Interviewer: How does an antibody cover greasy leucines while also satisfying the aspartates and lysines among them? That is the problem at this site on the SWIRM domain of Arabidopsis thaliana transcriptional adapter ADA2a.

The target is: PRIYSGLDTWDVDGLLGADLLSETEKKMCNETRILPVHYLKMLDILTREIKKGQIKKKSDAYSFFKVEPSKVDRVYDMLVHKGIGDST

The starting Fv is: VH: EVQLVQSGAEVKKPGASVKVSCKASGYTSVGQTIHWVRQAPGQGLEWIGGINLISDRTKYRRKFQGRVTMTADTSTSTVYMELSSLRSEDTAVYYCTRLVILGGHLALAYWGQGTLVTVSS VL: DVQVTQSPSSLSASVGDRVTITCRSSQSNSPDEIKFSLSWYLHKPGKAPQLLIYGASNRASGVPDRFSGSGSGTDFTLTISSLQPEDFATYYCLQISSSQYTFGQGTKVEIK

A model of the two together, with the target as the first chain:
Amino acid sequence: PRIYSGLDTWDVDGLLGADLLSETEKKMCNETRILPVHYLKMLDILTREIKKGQIKKKSDAYSFFKVEPSKVDRVYDMLVHKGIGDST
Amino acid sequence: EVQLVQSGAEVKKPGASVKVSCKASGYTSVGQTIHWVRQAPGQGLEWIGGINLISDRTKYRRKFQGRVTMTADTSTSTVYMELSSLRSEDTAVYYCTRLVILGGHLALAYWGQGTLVTVSS
Amino acid sequence: DVQVTQSPSSLSASVGDRVTITCRSSQSNSPDEIKFSLSWYLHKPGKAPQLLIYGASNRASGVPDRFSGSGSGTDFTLTISSLQPEDFATYYCLQISSSQYTFGQGTKVEIK
Repeated sequence: PRIYSGLDTWDVDGLLGADLLSETEKKMCNETRILPVHYLKMLDILTREIKKGQIKKKSDAYSFFKVEPSKVDRVYDMLVHKGIGDST
Repeated sequence: EVQLVQSGAEVKKPGASVKVSCKASGYTSVGQTIHWVRQAPGQGLEWIGGINLISDRTKYRRKFQGRVTMTADTSTSTVYMELSSLRSEDTAVYYCTRLVILGGHLALAYWGQGTLVTVSS
Repeated sequence: DVQVTQSPSSLSASVGDRVTITCRSSQSNSPDEIKFSLSWYLHKPGKAPQLLIYGASNRASGVPDRFSGSGSGTDFTLTISSLQPEDFATYYCLQISSSQYTFGQGTKVEIK
């Protein structure tokens, strides 16, 4: 069984939720050490709050999560590439 | 408050194709993935495949590989499932459903009303 | 490939009965929850399936507390503590893994 902590190489292949991620999304998860299900949850929250108008720019997203702003930025950028949210 | 509304019933002959639509409406979080599940008469639920709306990546159950195509139109919030080379055993109610993330787990939480596809000669 | 077997295939019960349905997977769901997820659904003819339990033991929003789930590893249980008229339906477990979505065969709960 796979354990999260202490890995030299973060590899999301084979983990729950990874199957429907693009190679770009997997690469981002690997680089940022985000689990696929956590990434998918962040996307869901961001999409919802952007559409509600609670998030109008990237920095508005930081208070919705307990992870580093740089990880939030990376996830936000994935939505921008799909046409959701502001590129700032 | 996510609603998934599917296209109407279809009657097809063996060898034809069918394309079923699934439109997300209501609350704006349509989710990242839409999956398709069917139930043939007297049978249980059977997963067909899914599509990720962010990446357009698809995954199909092996038995449907080569006969099923799933696509999405993000401008209309609509997903399509096309099943080709229809046989009588493809007669079933086809459901679209949204995969959601709940407490670190995945589940199929929102379901369309179902589309009956009948394949008969 | 993962195989998921429910038992029983059907049962007859009366309103007020305690009902237990089991789901057995050929591949372990525990303790590595980051690779596998198990959920339970209710399905009535002419209606869409309804999510009852996610993550083996968590009730979905709006699901009455008479429904409970338990189990780990390869064996999982759905329990209805006091069957109500609206609970006569077919129940399915679903195991989700990285590449496979596998429903059990279903358990039909019928009125006695």

Designer: All the structures and binding effects here come from computational prediction, with none measured at the bench. Numbering runs sequentially along each chain. I call antibody residues heavy or light; the rest belong to the target.

Interviewer: What happens with heavy S55Y/I101L?

Designer: Predicted binding is greatly improved, making this candidate the running best. Heavy Ser55 only grazes the target, whereas tyrosine lies against Leu21 and Ser22 and hydrogen-bonds to Glu25, suggesting that reach helps. Heavy Leu101 keeps isoleucine's contacts with Leu40 and Lys41 but loses a backbone hydrogen bond. The pose also moves, and neither swap earns sole credit.

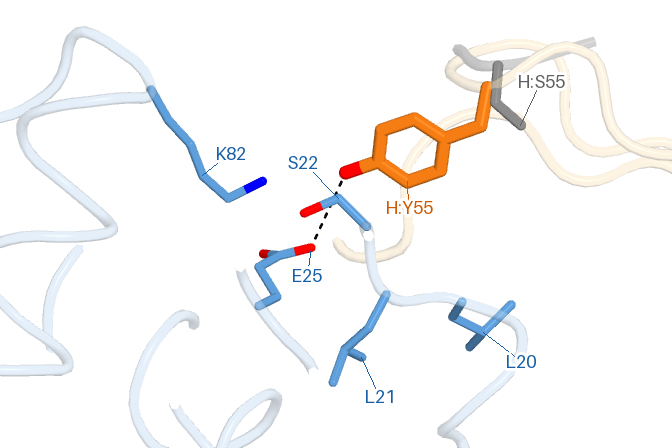
Heavy S55Y near Leu21, Ser22 and Glu25, with the old binder overlaid on the new pose, old side chain gray, new orange and target residues blue. Only one of the repeated predictions is pictured each time, with dashes for its possible hydrogen bonds; the description keeps to bonds found in a majority of the models.

Interviewer: And adding heavy L102Y?

Designer: That brings a large predicted loss. Heavy Leu102 has no consistent target contact, and the tyrosine variant cannot be placed reliably, so contacts offer no explanation.

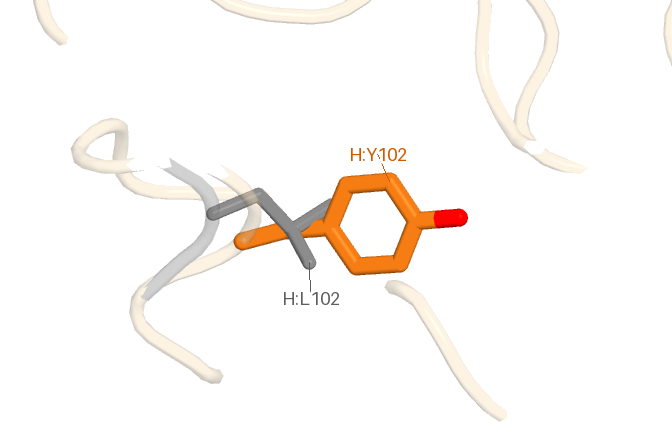
Heavy L102Y, with no target residue near enough to draw.

Interviewer: What about light I34M?

Designer: It scores far below the running best. Light Ile34 touches Leu16 and Leu35, and its backbone hydrogen-bonds to that of Leu16. Its branched shape may steady this pairing, but the methionine variant's pose is too uncertain to tell.

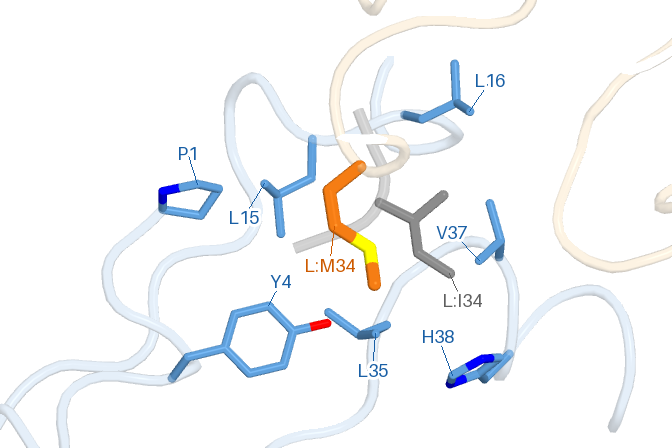
Light I34M among target residues including Leu15, Leu16 and Leu35.

Interviewer: How does heavy L101N fare with light E33W?

Designer: Predicted binding is reduced. Heavy Asn101 gives up leucine's packing against Leu40 and Lys41, instead touching Val37 and hydrogen-bonding to its backbone. Light Trp33 loses glutamate's contact with Leu15 and only brushes Leu16. This pair alone cannot separate the two effects.

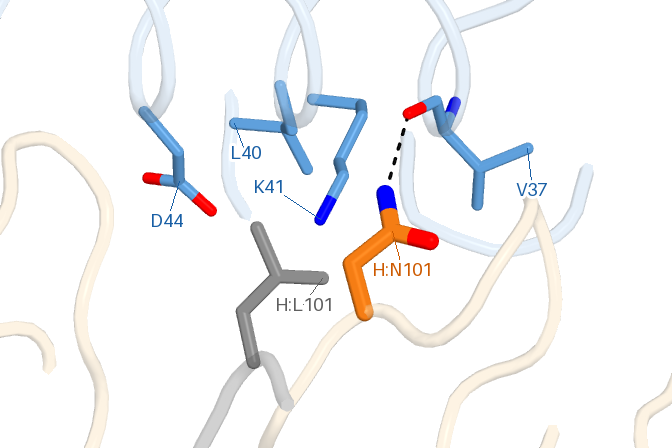
Heavy L101N with Val37, Leu40, Lys41 and Asp44.

Interviewer: And heavy R57Y with light S98N?

Designer: Together they are predicted to weaken binding sharply. Heavy Arg57 hydrogen-bonds to the backbones of Asp19 and Leu21; tyrosine keeps only the former bond, while touching Leu20. The hydrogen bond from light position 98 moves from Gly14's backbone to Asp19's. The antibody also repositions, and heavy Tyr55 loses Leu21, Ser22 and Glu25, which may contribute.

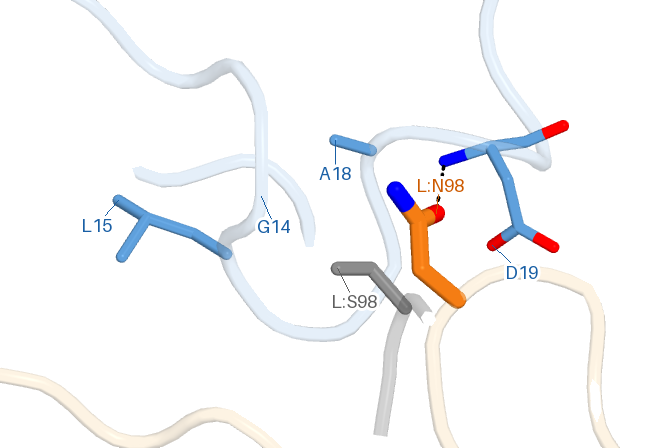
Light S98N beside Gly14, Leu15, Ala18 and Asp19.

Interviewer: What does heavy K59Y do?

Designer: Predicted binding is essentially unchanged, so heavy Lys59 stays. Its salt bridge to Asp19 becomes a hydrogen bond from tyrosine, suggesting that this carboxylate accepts either partner.

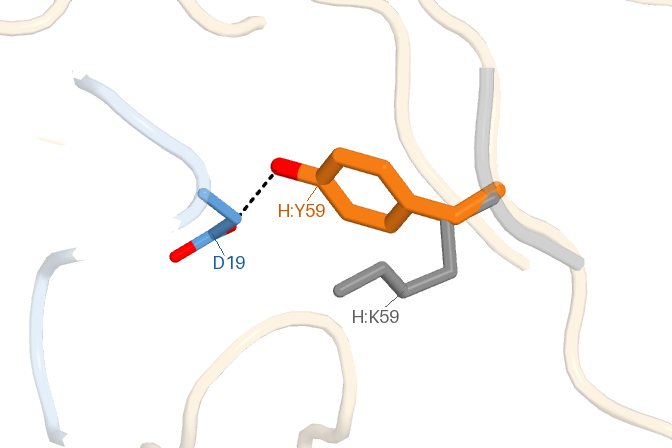
Heavy K59Y next to Asp19.

Interviewer: What about heavy G104F?

Designer: It gives a predicted gain and joins the running best. Glycine scarcely reaches Val37 and Lys41, whereas phenylalanine rests against both and His38. The ring probably covers helix surface that glycine leaves open.

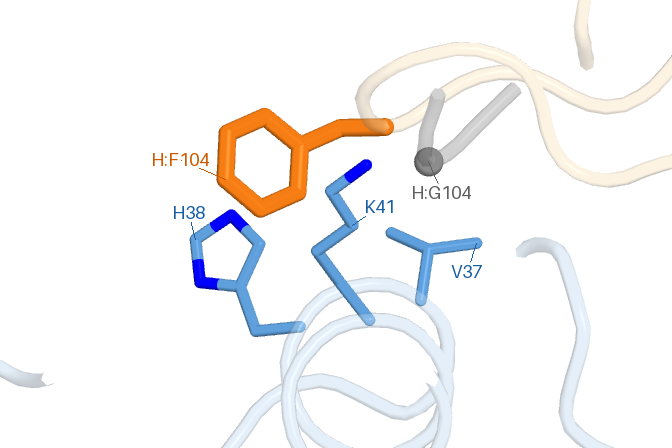
Heavy G104F with Val37, His38 and Lys41.

Interviewer: How about heavy R57G/K59H?

Designer: This candidate scores below the running best. Glycine cannot replace arginine's hydrogen bonds to the Asp19 and Leu21 backbones, and histidine trades lysine's salt bridge for packing and a backbone bond at Asp19. Heavy Tyr55 also loses its bonds to Glu25 and Lys82. The thinner polar network is a plausible cause.

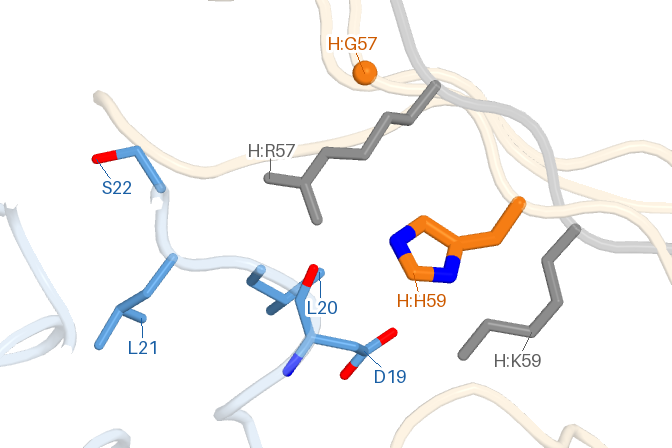
Heavy R57G/K59H beside Asp19, Leu20, Leu21 and Ser22.

Interviewer: And heavy L101N by itself?

Designer: The predicted loss is large. Leucine nestles against Val37, Leu40 and Lys41. Asparagine retains Lys41, and hydrogen bonds form to it and to Val37's backbone, but packing against Val37 and Leu40 disappears. Polar bonds apparently cannot repay that lost hydrophobic contact.

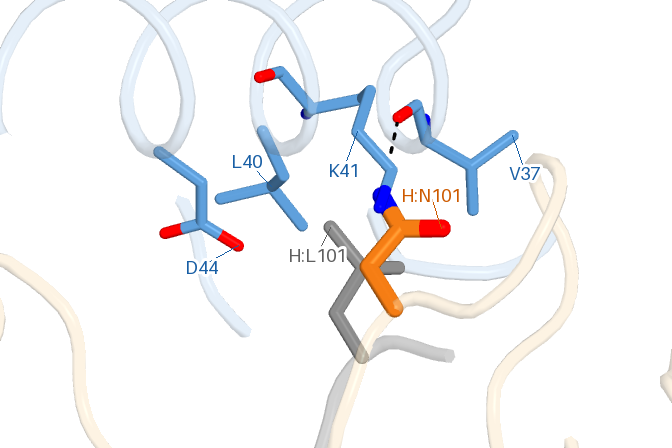
The single swap heavy L101N near Val37, Leu40, Lys41 and Asp44.

Interviewer: What comes of heavy G103D with light K35T?

Designer: There is no clear predicted change, and neither is kept. Before and after, heavy position 103 only skims Lys41, as light position 35 does Gly14, Leu15 and Leu16. The added negative charge forms no salt bridge despite the nearby lysine.

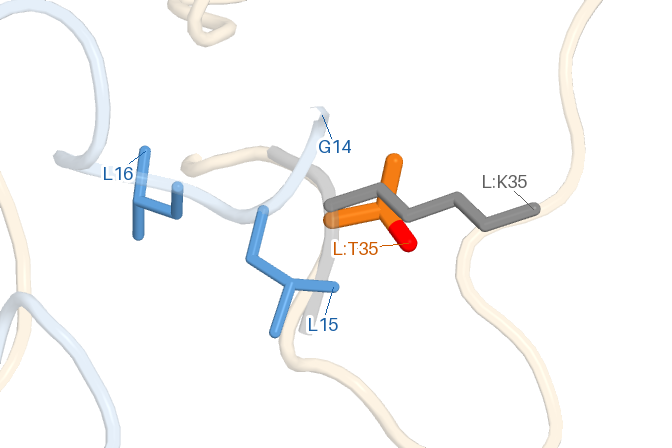
Light K35T alongside Gly14, Leu15 and Leu16.

Interviewer: And heavy V30Y with light F36W?

Designer: They score about level with the running best, which stands. Heavy Tyr30 adds Leu40 to valine's contact with Asp44, while light position 36 remains at the fringe of Leu16. Light Ile34 and light Ser37 lose their packing against Leu16, possibly offsetting the additions.

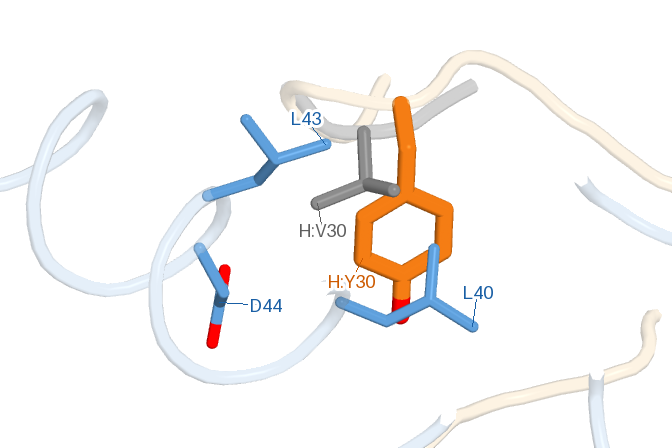
Heavy V30Y with Leu40, Leu43 and Asp44.

Interviewer: What happens with heavy F104E?

Designer: It is predicted to weaken binding. Glutamate still meets Val37 and His38, even hydrogen-bonding to the histidine, but loses phenylalanine's contact with Lys41 and makes no salt bridge there. Lysine has a long hydrocarbon stem, which may make a ring the better neighbour here.

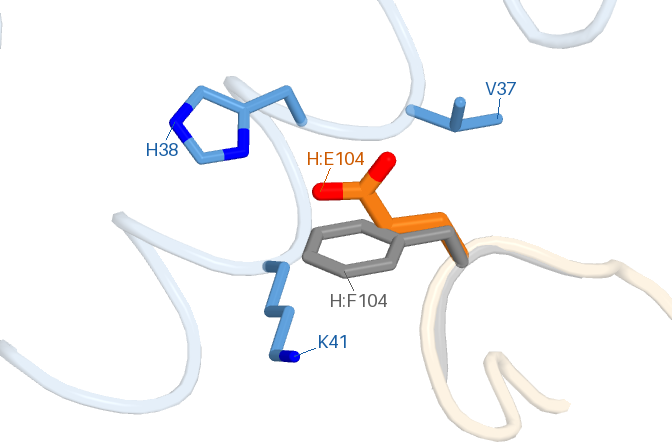
Heavy F104E beside Val37, His38 and Lys41.

Interviewer: And light E33W alone?

Designer: Predicted binding is about the same, so glutamate stays. Contact at this position moves from Leu15 to Leu35. Together with the result for heavy L101N alone, this points to the asparagine as the liability in their earlier pairing.

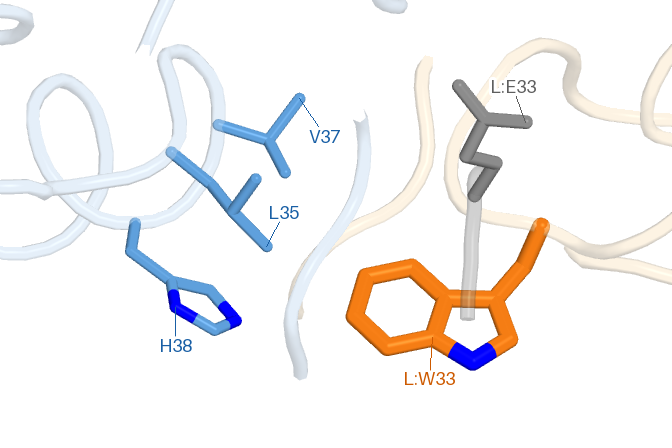
Light E33W near Leu35, Val37 and His38, with the old binder overlaid on the new pose.

Interviewer: How does heavy N52Y fare?

Designer: It leaves predicted binding roughly unchanged and is not carried forward. Asparagine hardly meets Leu20; tyrosine leans on Asp19 and Leu20 and hydrogen-bonds to the aspartate. Meanwhile heavy Leu101 loses Val37, so the changes may cancel.

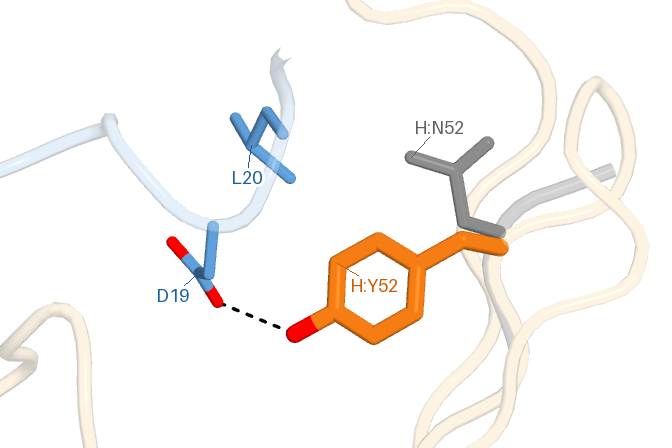
Heavy N52Y with Asp19 and Leu20.

Interviewer: What about heavy G31V?

Designer: Predicted binding is improved, and this becomes the running best. Glycine makes no lasting contact, while valine reaches both Leu20 and Leu40. A compact hydrophobic side chain probably helps shield both leucines from water.

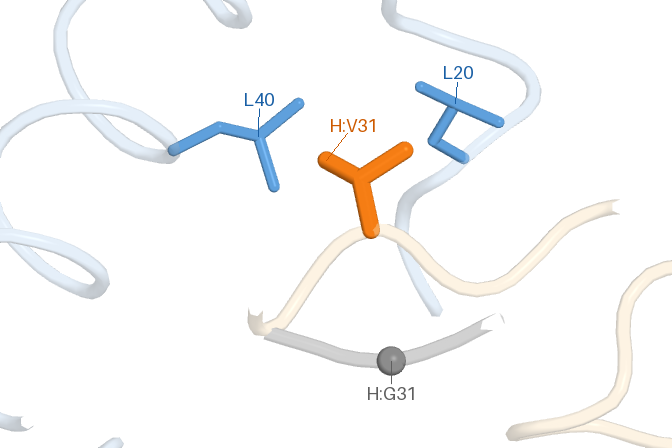
Heavy G31V with Leu20 and Leu40.

Interviewer: And heavy L106Q with light K35W?

Designer: The pair brings a predicted loss. Heavy Leu106 spans Leu16, Leu20 and Val37, but glutamine keeps only Leu16. Light Trp35 settles against Gly14 and Leu15, which lysine merely brushes. Elsewhere, heavy Val31 loses Leu40, and hydrogen bonds to Asp44 disappear. A polar amide may suit this greasy patch poorly, though neither swap is isolated.

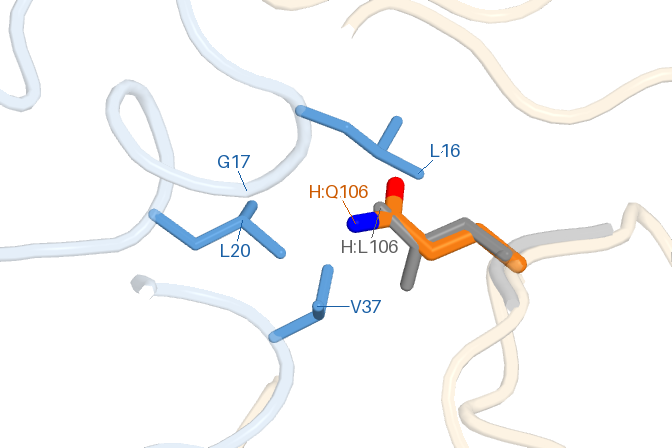
Heavy L106Q among Leu16, Gly17, Leu20 and Val37.

Interviewer: Which candidate is best overall?

Designer: The one carrying heavy G31V/S55Y/I101L/G104F, whose predicted binding is far above the start's, with a confidently modelled interface.

Its sequence is: VH: EVQLVQSGAEVKKPGASVKVSCKASGYTSVVQTIHWVRQAPGQGLEWIGGINLIYDRTKYRRKFQGRVTMTADTSTSTVYMELSSLRSEDTAVYYCTRLVLLGFHLALAYWGQGTLVTVSS VL: DVQVTQSPSSLSASVGDRVTITCRSSQSNSPDEIKFSLSWYLHKPGKAPQLLIYGASNRASGVPDRFSGSGSGTDFTLTISSLQPEDFATYYCLQISSSQYTFGQGTKVEIK

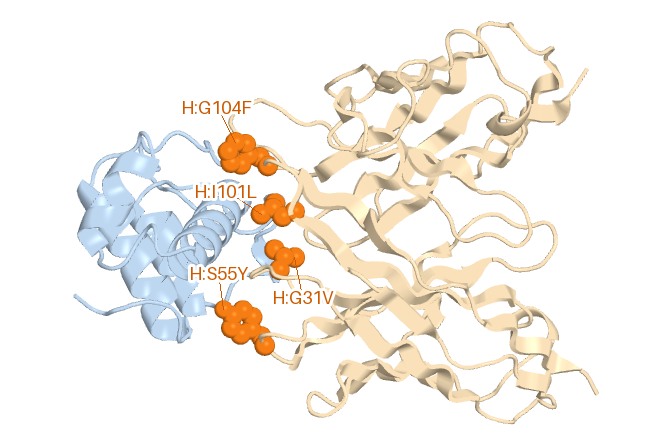
The whole final complex, target pale blue and binder pale orange, with side chains that differ from the start as orange spheres.

Interviewer: So what does this target want from a binder?

Designer: The predictions favor hydrophobic cover: heavy Val31 across Leu20 and Leu40, heavy Leu101 against Val37, Leu40 and Lys41, an aromatic ring at heavy 104 over Val37, His38 and Lys41, and probably heavy Leu106 across Leu16, Leu20 and Val37.

Around that, they favor polar partners, although this evidence comes mostly from paired swaps. Heavy Tyr55 reaches Glu25 and Lys82, heavy Arg57 bonds to the target backbone, and either lysine or tyrosine at heavy 59 serves Asp19. Light Ile34 is worth keeping against Leu16.

They argue against asparagine at heavy 101, glutamate at heavy 104, tyrosine at heavy 102 and methionine at light 34. Extra bulk or charge at the fringe offers little predicted benefit, and a new hydrogen bond appears a poor trade for hydrophobic contact around Val37, Leu40 and Lys41.